Minibinder variants against a ferric uptake regulation protein

The binder covered a largely helical, arginine-rich face of the target, together with neighbouring loops and the edge of a sheet. The target was a ferric uptake regulation protein from unclassified Acidobacteriota, possibly just one domain of it. The 63-residue binder approached it mainly through its first two helices. All structures were models, and every effect on binding was predicted from those modelled interfaces, not measured.

Target sequence: MNAAGRFARYLSTNRLKMTRTRRAILEEILAIRGHFTADDLLAHFRRRGRDVAPATLYRTLARLVEAGLVHRIDMAKGQARYEPMFGRHHHDHMICVSCGKIIEFENRTIERIQADVCRRKRFTLVEHTHQLRGHCAQCSQNGTPAARPRGAS

Starting binder: MRPRDEEGERLADRAFDRLFRRLAREGMGWNERWRRADRAAQAVLRALDDPERVDRILAEARR

In silico complex, binder last:
Amino acid sequence: MNAAGRFARYLSTNRLKMTRTRRAILEEILAIRGHFTADDLLAHFRRRGRDVAPATLYRTLARLVEAGLVHRIDMAKGQARYEPMFGRHHHDHMICVSCGKIIEFENRTIERIQADVCRRKRFTLVEHTHQLRGHCAQCSQNGTPAARPRGAS
Amino acid sequence: MRPRDEEGERLADRAFDRLFRRLAREGMGWNERWRRADRAAQAVLRALDDPERVDRILAEARR
Repeated sequence: MNAAGRFARYLSTNRLKMTRTRRAILEEILAIRGHFTADDLLAHFRRRGRDVAPATLYRTLARLVEAGLVHRIDMAKGQARYEPMFGRHHHDHMICVSCGKIIEFENRTIERIQADVCRRKRFTLVEHTHQLRGHCAQCSQNGTPAARPRGAS
Repeated sequence: MRPRDEEGERLADRAFDRLFRRLAREGMGWNERWRRADRAAQAVLRALDDPERVDRILAEARR
């Protein structure tokens, strides 16, 4: 079943309809490569001459997260980030706490360990998120000495 | 079921939009604005059988 069909099913289960606006939002998100903020998406619609009410866009995005079609990444500072999930390989994130860079990764050993833990607990895994918070290579080179004492700003 | 659910959703969107915009003008951060606006929208959805309560939520969000 394609993403539109999955979203329509989610909407129907929640007594909502796949409106023209909801379909347009989904289609634009599926065309996005990488991560975006809700405001990036709103600006994208405005650049295409489409006037979408911000609340409609934001709440549709929340519905897409609930439906498992979009993943929400909470940031320590600034807006949450989103990424499309349907039709893509699962990947995890490293988040640079200094500059906000998001680095995607996949590791088959981690995936096997998670599957093994779930199997031992008889847990049926639907999805997972794995976020590492630290400093990217560039921020590490620029000012993150290994010996920074506790209490230093 | 369908027309009422969509009407309720439109009212919830209105509450969300009003509060989110107001809190932005007050300088609140994006994530906290989102959480509060979402709570207002959910409160509307829970109060759909009480039009006076919906009106109060919408009025408070506009403040």

Each variant was made from the reference, the best design up to that point, and compared with it. Swaps always refer to the binder.

The first variant combined E6L, D13E and N31M. On helix 1, binder Glu6 had contacted target Leu16, Lys17 and Arg22, while Asp13 formed a salt bridge with target Arg59. On helix 2, Asn31 had hydrogen-bonded to target Arg72 and the Gly78 backbone. The swaps were predicted to weaken binding greatly, and no reliable pose emerged. Replacing two polar partners of arginines with hydrophobic residues may have contributed, as may lengthening the acid at position 13.

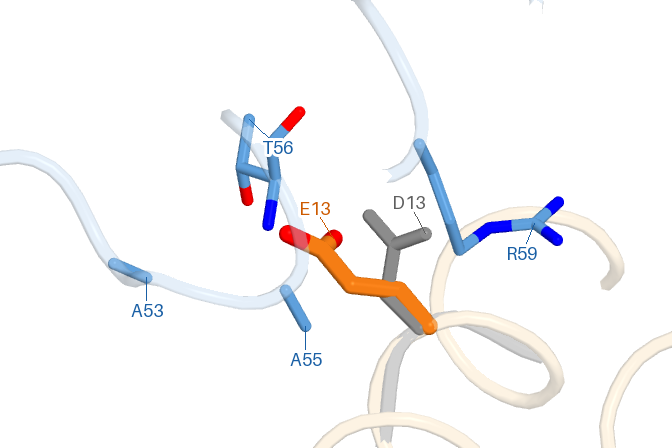
D13E beside target Ala55, Thr56 and Arg59, with the old side chain gray, the new one orange and target residues blue. Only one of the repeated predictions is pictured each time, with dashes for its possible hydrogen bonds; the description keeps to bonds found in a majority of the models.

R21L and Q42Y changed two binder residues that had only grazed the target, Arg21 at Pro54 and Gln42 at Arg59. Predicted binding was essentially unchanged. Leu21 found no lasting partner, Tyr42 lay against target Leu16, and binder Trp34 reached target Tyr82. Binder Asp38 paired with target Arg63 but also approached Glu66, a like charge that may have offset the gains. The starting design remained the reference.

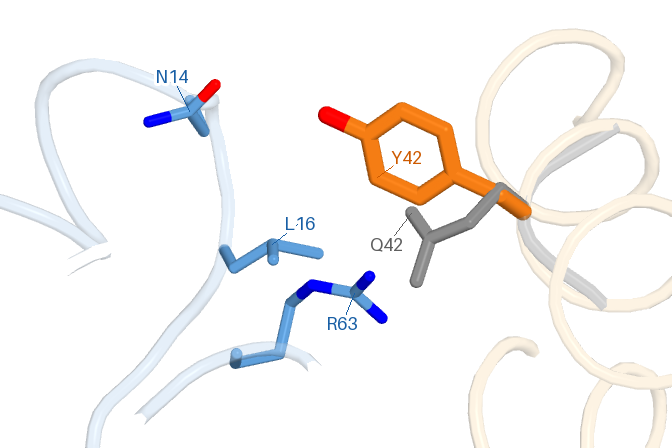
Q42Y with target Asn14, Leu16 and Arg63.

E9D came with N31Y. Binder Glu9 had rested on target Leu16 and bridged to Arg59 and Arg63, and Asn31 had bonded to Arg72 and Gly78. This pair was predicted to weaken binding and left the pose uncertain. Aspartate keeps the charge but has less reach, and tyrosine is much bulkier than asparagine, so either could have been responsible.

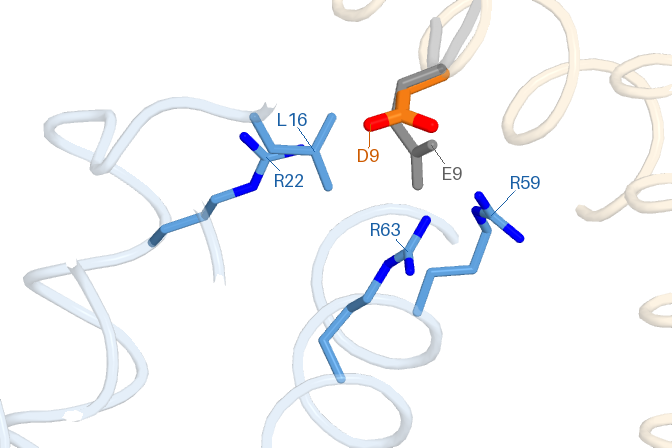
E9D among target Leu16, Arg22, Arg59 and Arg63.

M1A, W30F and Q42L were tried together. Binder Met1 had touched target Arg15, Trp30 had lain on Ala38 and Gln79, and Gln42 had brushed Arg59. A large strengthening of binding was predicted, and this variant became the reference. Ala1 made no steady contact, Phe30 sat against target Tyr58 and Gln79, and Leu42 leaned on Arg63. Binder Trp34 also gained target Ala38, Leu61 and a hydrogen bond to the Tyr58 backbone. The smaller ring at position 30 may have let helix 2 settle around Tyr58, though no single swap could be credited.

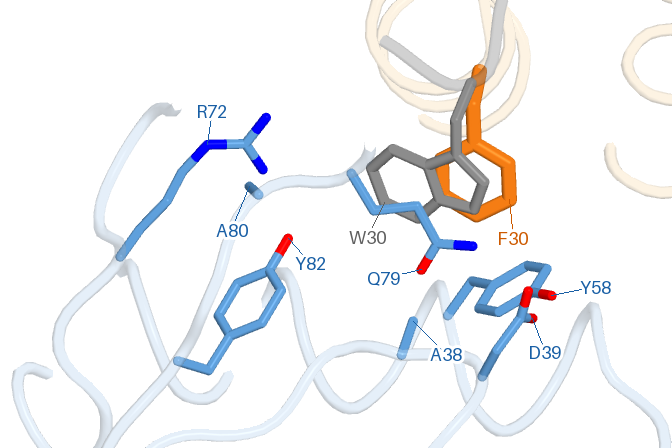
W30F with target Ala38, Tyr58, Gln79 and Tyr82.

F16Y and L42F enlarged binder Phe16, which lay across target Ala55, Tyr58 and Arg59, and binder Leu42, which met Arg63. They were predicted to weaken binding sharply. Both new residues kept the old partners, but binder Phe20 lost target Tyr58, and Trp34 traded Ala38 and its backbone hydrogen bond for Ala62. The added bulk seemed to disturb the neighbouring aromatic packing.

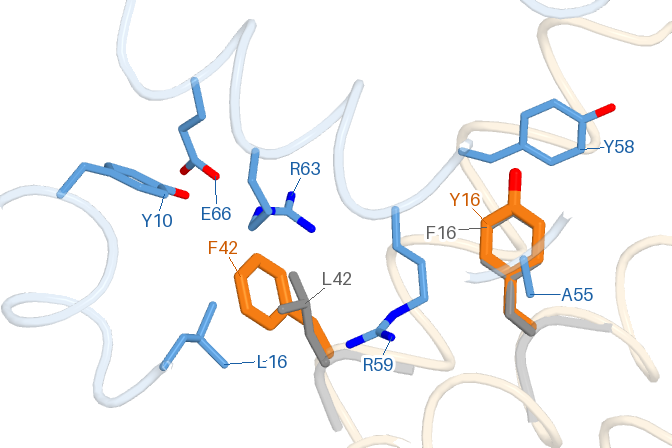
F16Y and L42F with target Ala55, Tyr58, Arg59 and Arg63.

N31E was paired with L45I. In the reference, binder Asn31 hydrogen-bonded to the backbone of target Gly78 and Ala80, and Leu45 barely reached Leu16 and Arg59. The pair was predicted to strengthen binding, and both swaps entered the new reference. Glu31 formed a salt bridge with target Arg72, lay along Gln79 and Ala80, and kept the Ala80 backbone bond. Ile45 nestled against target Arg15 and Leu16. Charge pairing at one end of helix 2 and closer packing at the other were both plausible contributors.

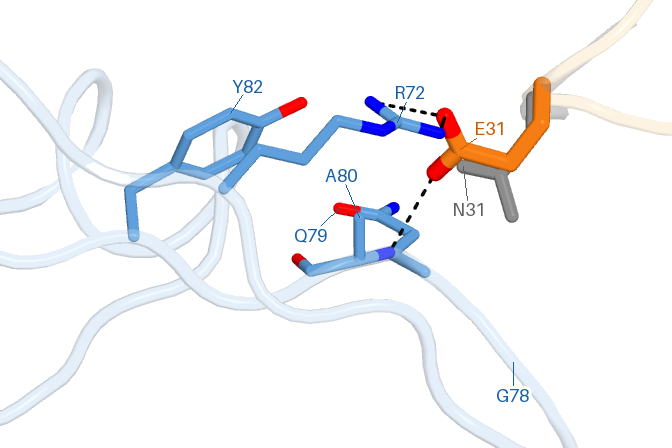
N31E with target Arg72, Gly78, Gln79 and Ala80.

Another variant carried E9K, F16V and F30N. Binder Glu9 now bridged target Arg22 and Arg59, Phe16 covered Ala55, Tyr58 and Arg59, and Phe30 met Tyr58 and Gln79. Binding was predicted to weaken greatly, with no dependable pose. A lysine between arginines would be repelled, and removing both rings probably stripped much of the packing from Tyr58.

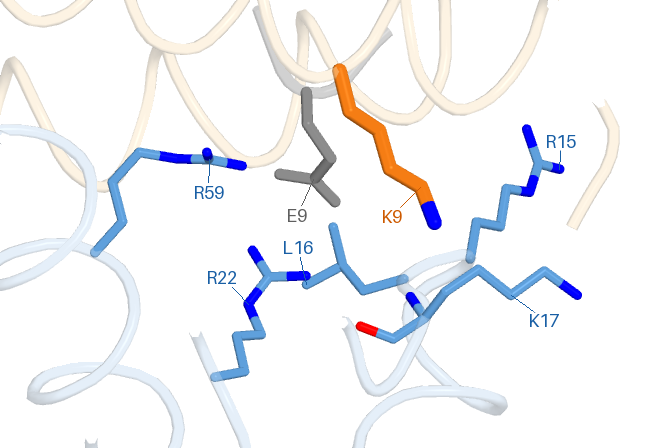
E9K near target Lys17, Arg22 and Arg59.

F16A and I45L altered binder Phe16, on target Ala55, Tyr58 and Arg59, and Ile45, on Arg15 and Leu16. The prediction was for much weaker binding, and the binder could not be placed with confidence. Leucine at position 45 had been tolerated in earlier references, so the space left by alanine was the likelier cause.

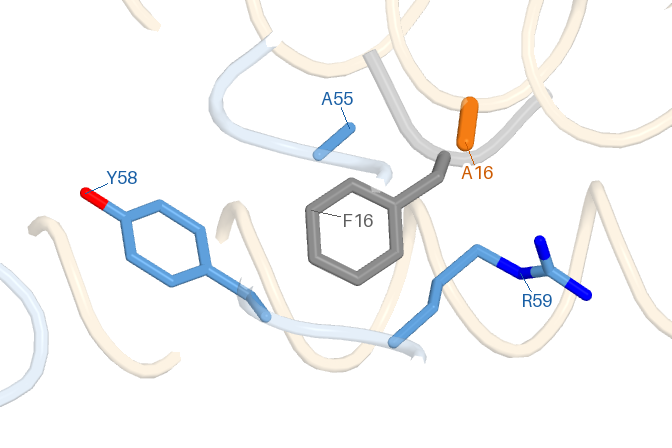
F16A facing target Ala55, Tyr58 and Arg59.

E31T alone replaced the binder glutamate that paired with target Arg72 and held the Gln79–Ala80 loop. It was predicted to weaken binding. Thr31 only grazed Arg72 and lost the loop contacts, which suggested that this site rewarded glutamate's reach, its charge or both.

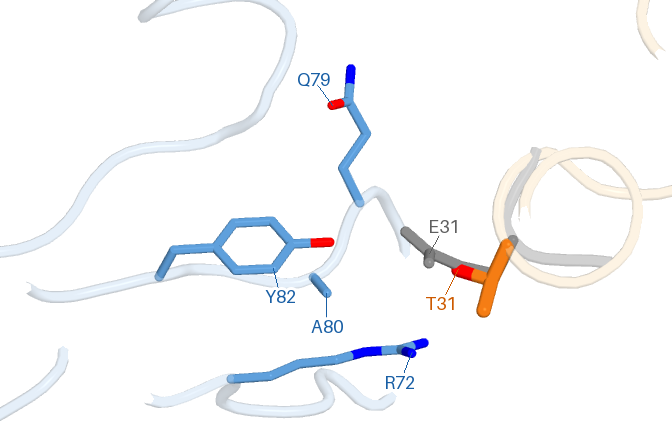
E31T with target Arg72, Gln79 and Ala80.

D13N accompanied F30L. Binder Asp13 had touched target Ala55, hydrogen-bonded to Thr56 and bridged to Arg59, while Phe30 lay on Tyr58 and Gln79. Predicted binding hardly moved, so the reference stood. Asn13 hydrogen-bonded to both Thr56 and Arg59, apparently standing in for the charged pair. Leu30 kept only Gln79, and binder Phe20 also lost Tyr58. The contacts did not explain why those losses cost so little.

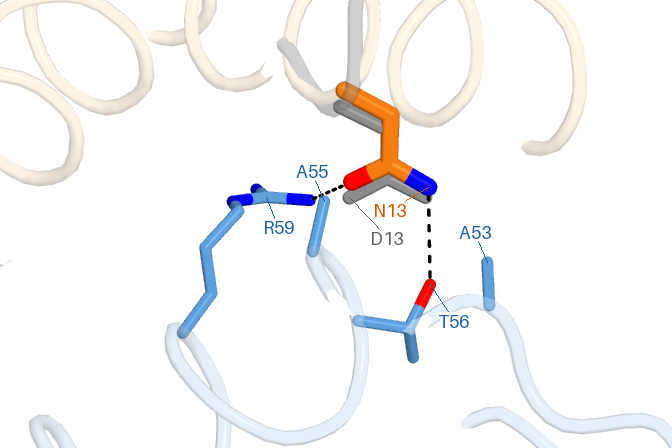
D13N with target Ala55, Thr56 and Arg59.

E9Y, L42Q and I45M changed binder Glu9, the partner of target Arg22 and Arg59, along with Leu42 on Arg63 and Ile45 on Arg15 and Leu16. Together they were predicted to weaken binding severely, and no clear pose was found. The loss of both salt bridges was a plausible cause, but could not be separated from the changes on helix 2.

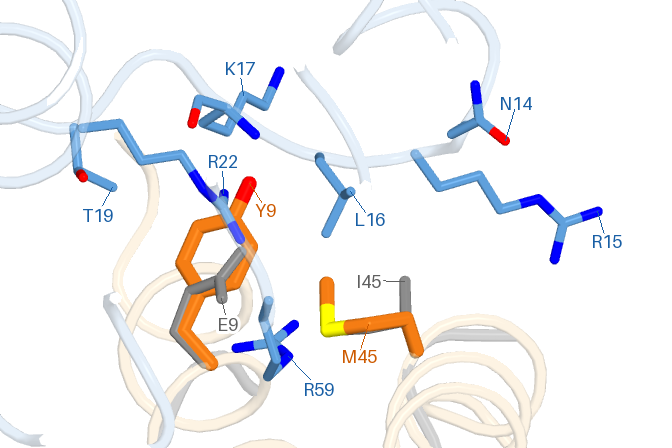
E9Y and I45M with target Arg15, Leu16, Arg22 and Arg59.

F16Y, F30I and E31Y replaced two binder rings touching target Tyr58 and the acid paired with Arg72. Much weaker binding was predicted, without a trustworthy pose. Removing the Arg72 salt bridge while reshaping the packing around Tyr58 probably disturbed adjoining parts of the interface at once.

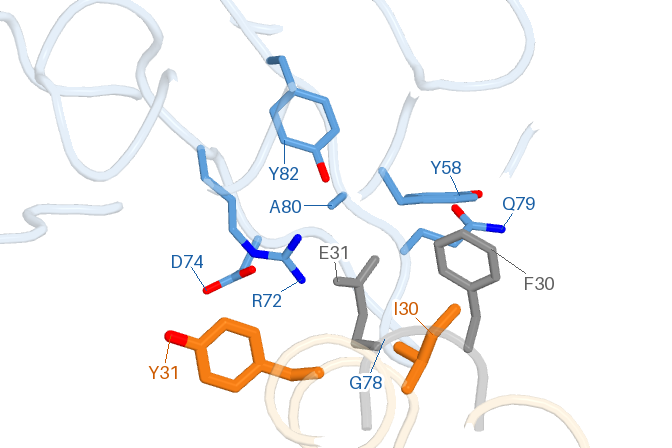
E31Y and F30I with target Tyr58, Arg72, Gln79 and Ala80.

R46Y changed binder Arg46, whose backbone had hydrogen-bonded to target Arg15. The swap left predicted binding about level and was not kept. Tyr46 lay on Arg15 and bonded to the target Asn14 backbone, while binder Asp13 lost its packing against Thr56. This edge of the interface appeared to accept either side chain.

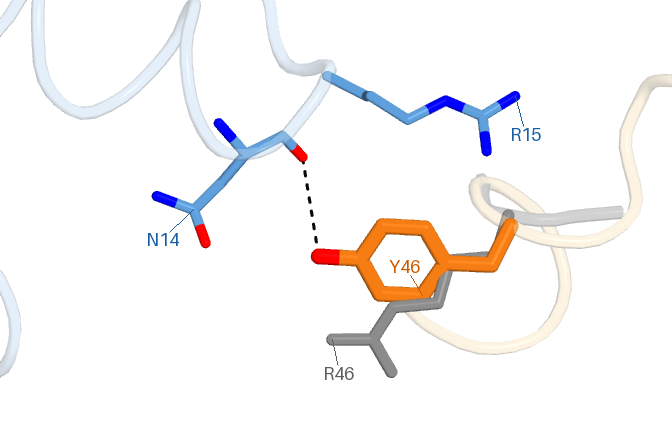
R46Y beside target Asn14 and Arg15.

F30I was combined with D38Q. Binder Phe30 had contacted target Tyr58 and Gln79, and Asp38 had bridged to Arg63 while sitting near Glu66. The variant was predicted to weaken binding greatly. The pose shifted, putting Ile30 on target Asp39 and Gln38 on Tyr58. Binder Glu6 took over target Arg22 from Glu9, and Asp13 left Thr56. Losing the ring and the salt bridge together may have let the binder slide.

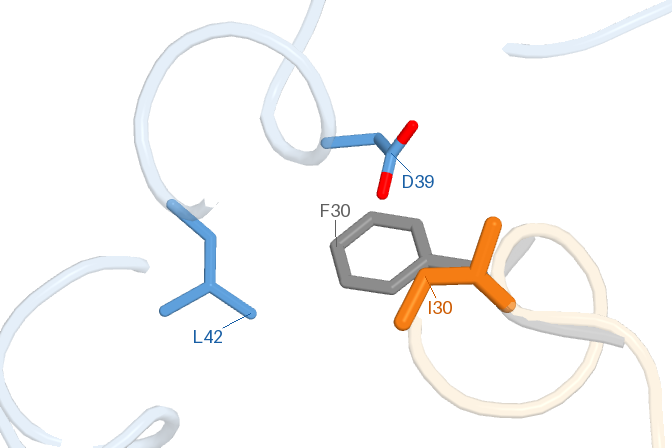
F30I with target Asp39 and Leu42.

F16L, F30D and R46K altered binder Phe16 and Phe30, both against target Tyr58, and Arg46, whose backbone met Arg15. Predicted binding weakened steeply, and the pose was unresolved. The ring losses seemed likelier causes than the conservative lysine, particularly as Asp30 brought a charge to a packing site near target Asp39.

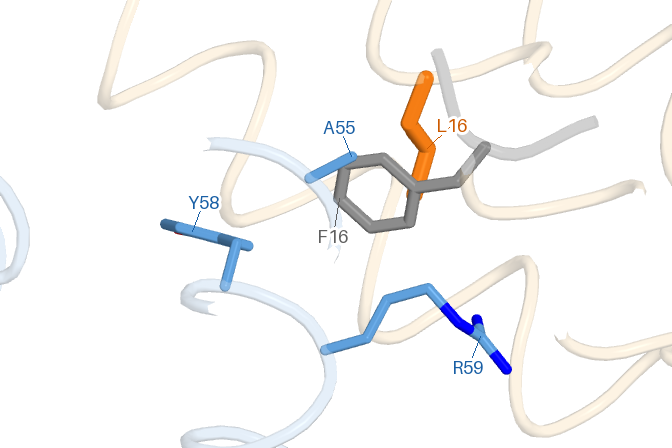
F16L facing target Ala55, Tyr58 and Arg59.

W34F shrank binder Trp34, which had touched target Ala38, Tyr58, Leu61 and Tyr82 and hydrogen-bonded to the Tyr58 backbone. It was predicted to strengthen binding and became the reference. Phe34 contacted just Tyr58 and Ala62, binder Phe30 now reached target Ala38, and binder Asp38 no longer sat close to target Glu66. Easier seating of helix 2 and less repulsion may have outweighed the lost contacts.

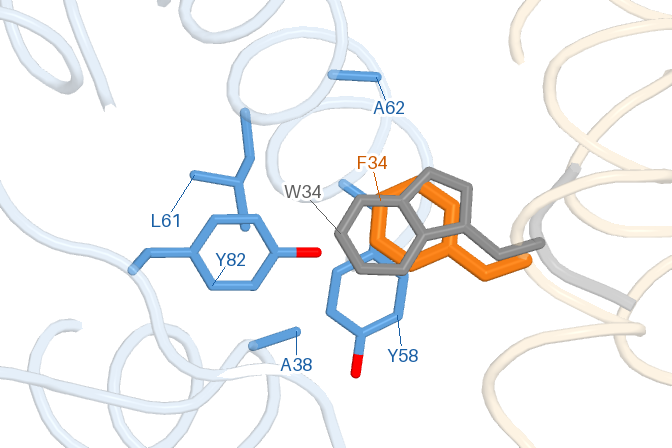
W34F with target Ala38, Tyr58, Leu61, Ala62 and Tyr82.

F30I was then made alone, replacing the binder ring that spanned target Ala38, Tyr58 and Gln79. A large weakening of binding was predicted. Ile30 kept only Gln79, and binder Asp38 moved back toward target Glu66. Leucine had also lost Tyr58 at little apparent cost, albeit with D13N and in an earlier reference, so isoleucine's branching next to the helix backbone may have been part of the problem.

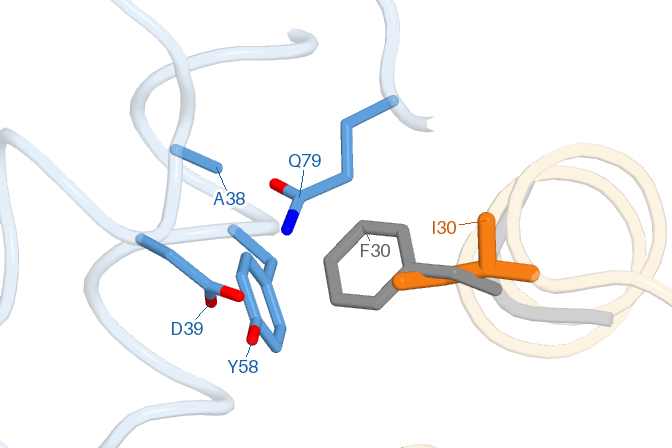
F30I with target Ala38, Asp39, Tyr58 and Gln79.

A12R, E31K and A41F came as a set. Binder Ala12 had skimmed target Arg59, Ala41 had rested on it, and Glu31 had paired with Arg72. The set was predicted to weaken binding heavily and gave no credible pose. It pointed two positive charges toward arginines and probably crowded Arg59 with a ring.

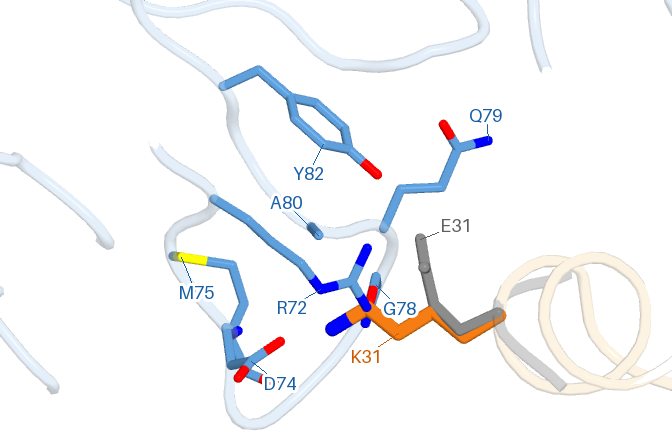
E31K with target Arg72, Asp74, Gln79 and Ala80.

E9R, F16M and F30L replaced binder Glu9, between target Arg22 and Arg59, and the Phe16 and Phe30 rings beside Tyr58. Binding was again predicted to weaken greatly, with no settled pose. Charge reversal and the loss of flat packing surfaces were both likely contributors.

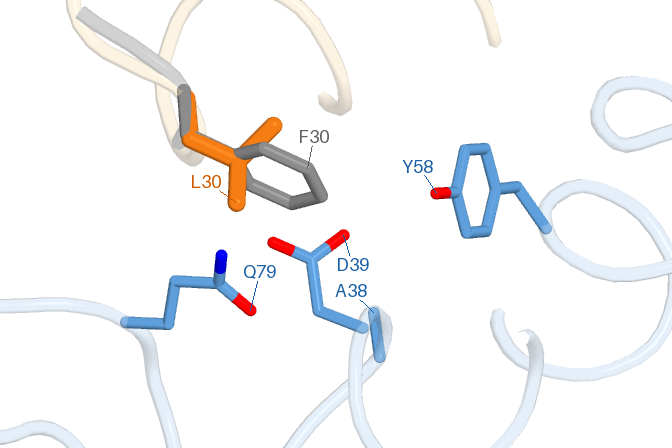
F30L with target Ala38, Tyr58 and Gln79.

The best design overall was the W34F reference, which also carried M1A, W30F, N31E, Q42L and L45I. Its interface was modelled with confidence, and it was predicted to bind far more strongly than the starting design.

Final binder: ARPRDEEGERLADRAFDRLFRRLAREGMGFEERFRRADRAALAVIRALDDPERVDRILAEARR

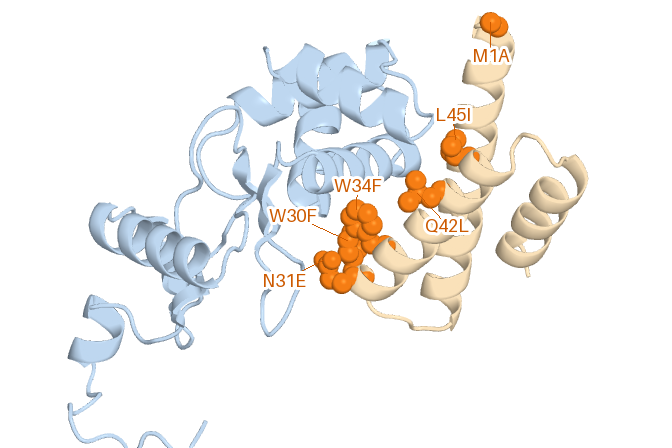
The whole final complex, with the target pale blue, the binder pale orange and side chains that differ from the start as orange spheres.

The predictions favored a cluster of phenylalanines around target Tyr58, at binder positions 16, 30 and 34, supported by the unvaried Phe20. Phenylalanine beat tryptophan at 34 and isoleucine at 30 in single swaps. Every variant that replaced Phe16 fared much worse, though each carried other swaps too.

Around that cluster, the predictions favored acids facing the target's arginines: binder Glu9 for Arg22 and Arg59, Glu31 for Arg72, and Asp38 for Arg63, preferably clear of Glu66. Only Glu31 was tested alone. Binder position 13 appeared to accept aspartate or asparagine as a hydrogen-bonding partner for target Thr56 and Arg59. Binder Leu42 and Ile45 supplied aliphatic packing against target Arg63 and the Arg15–Leu16 loop. The changes to avoid, on these predictions, were positive charges at binder positions 9 and 31, a short neutral residue at 31, isoleucine or a polar residue at 30, and probably extra bulk beside target Tyr58 and Arg59.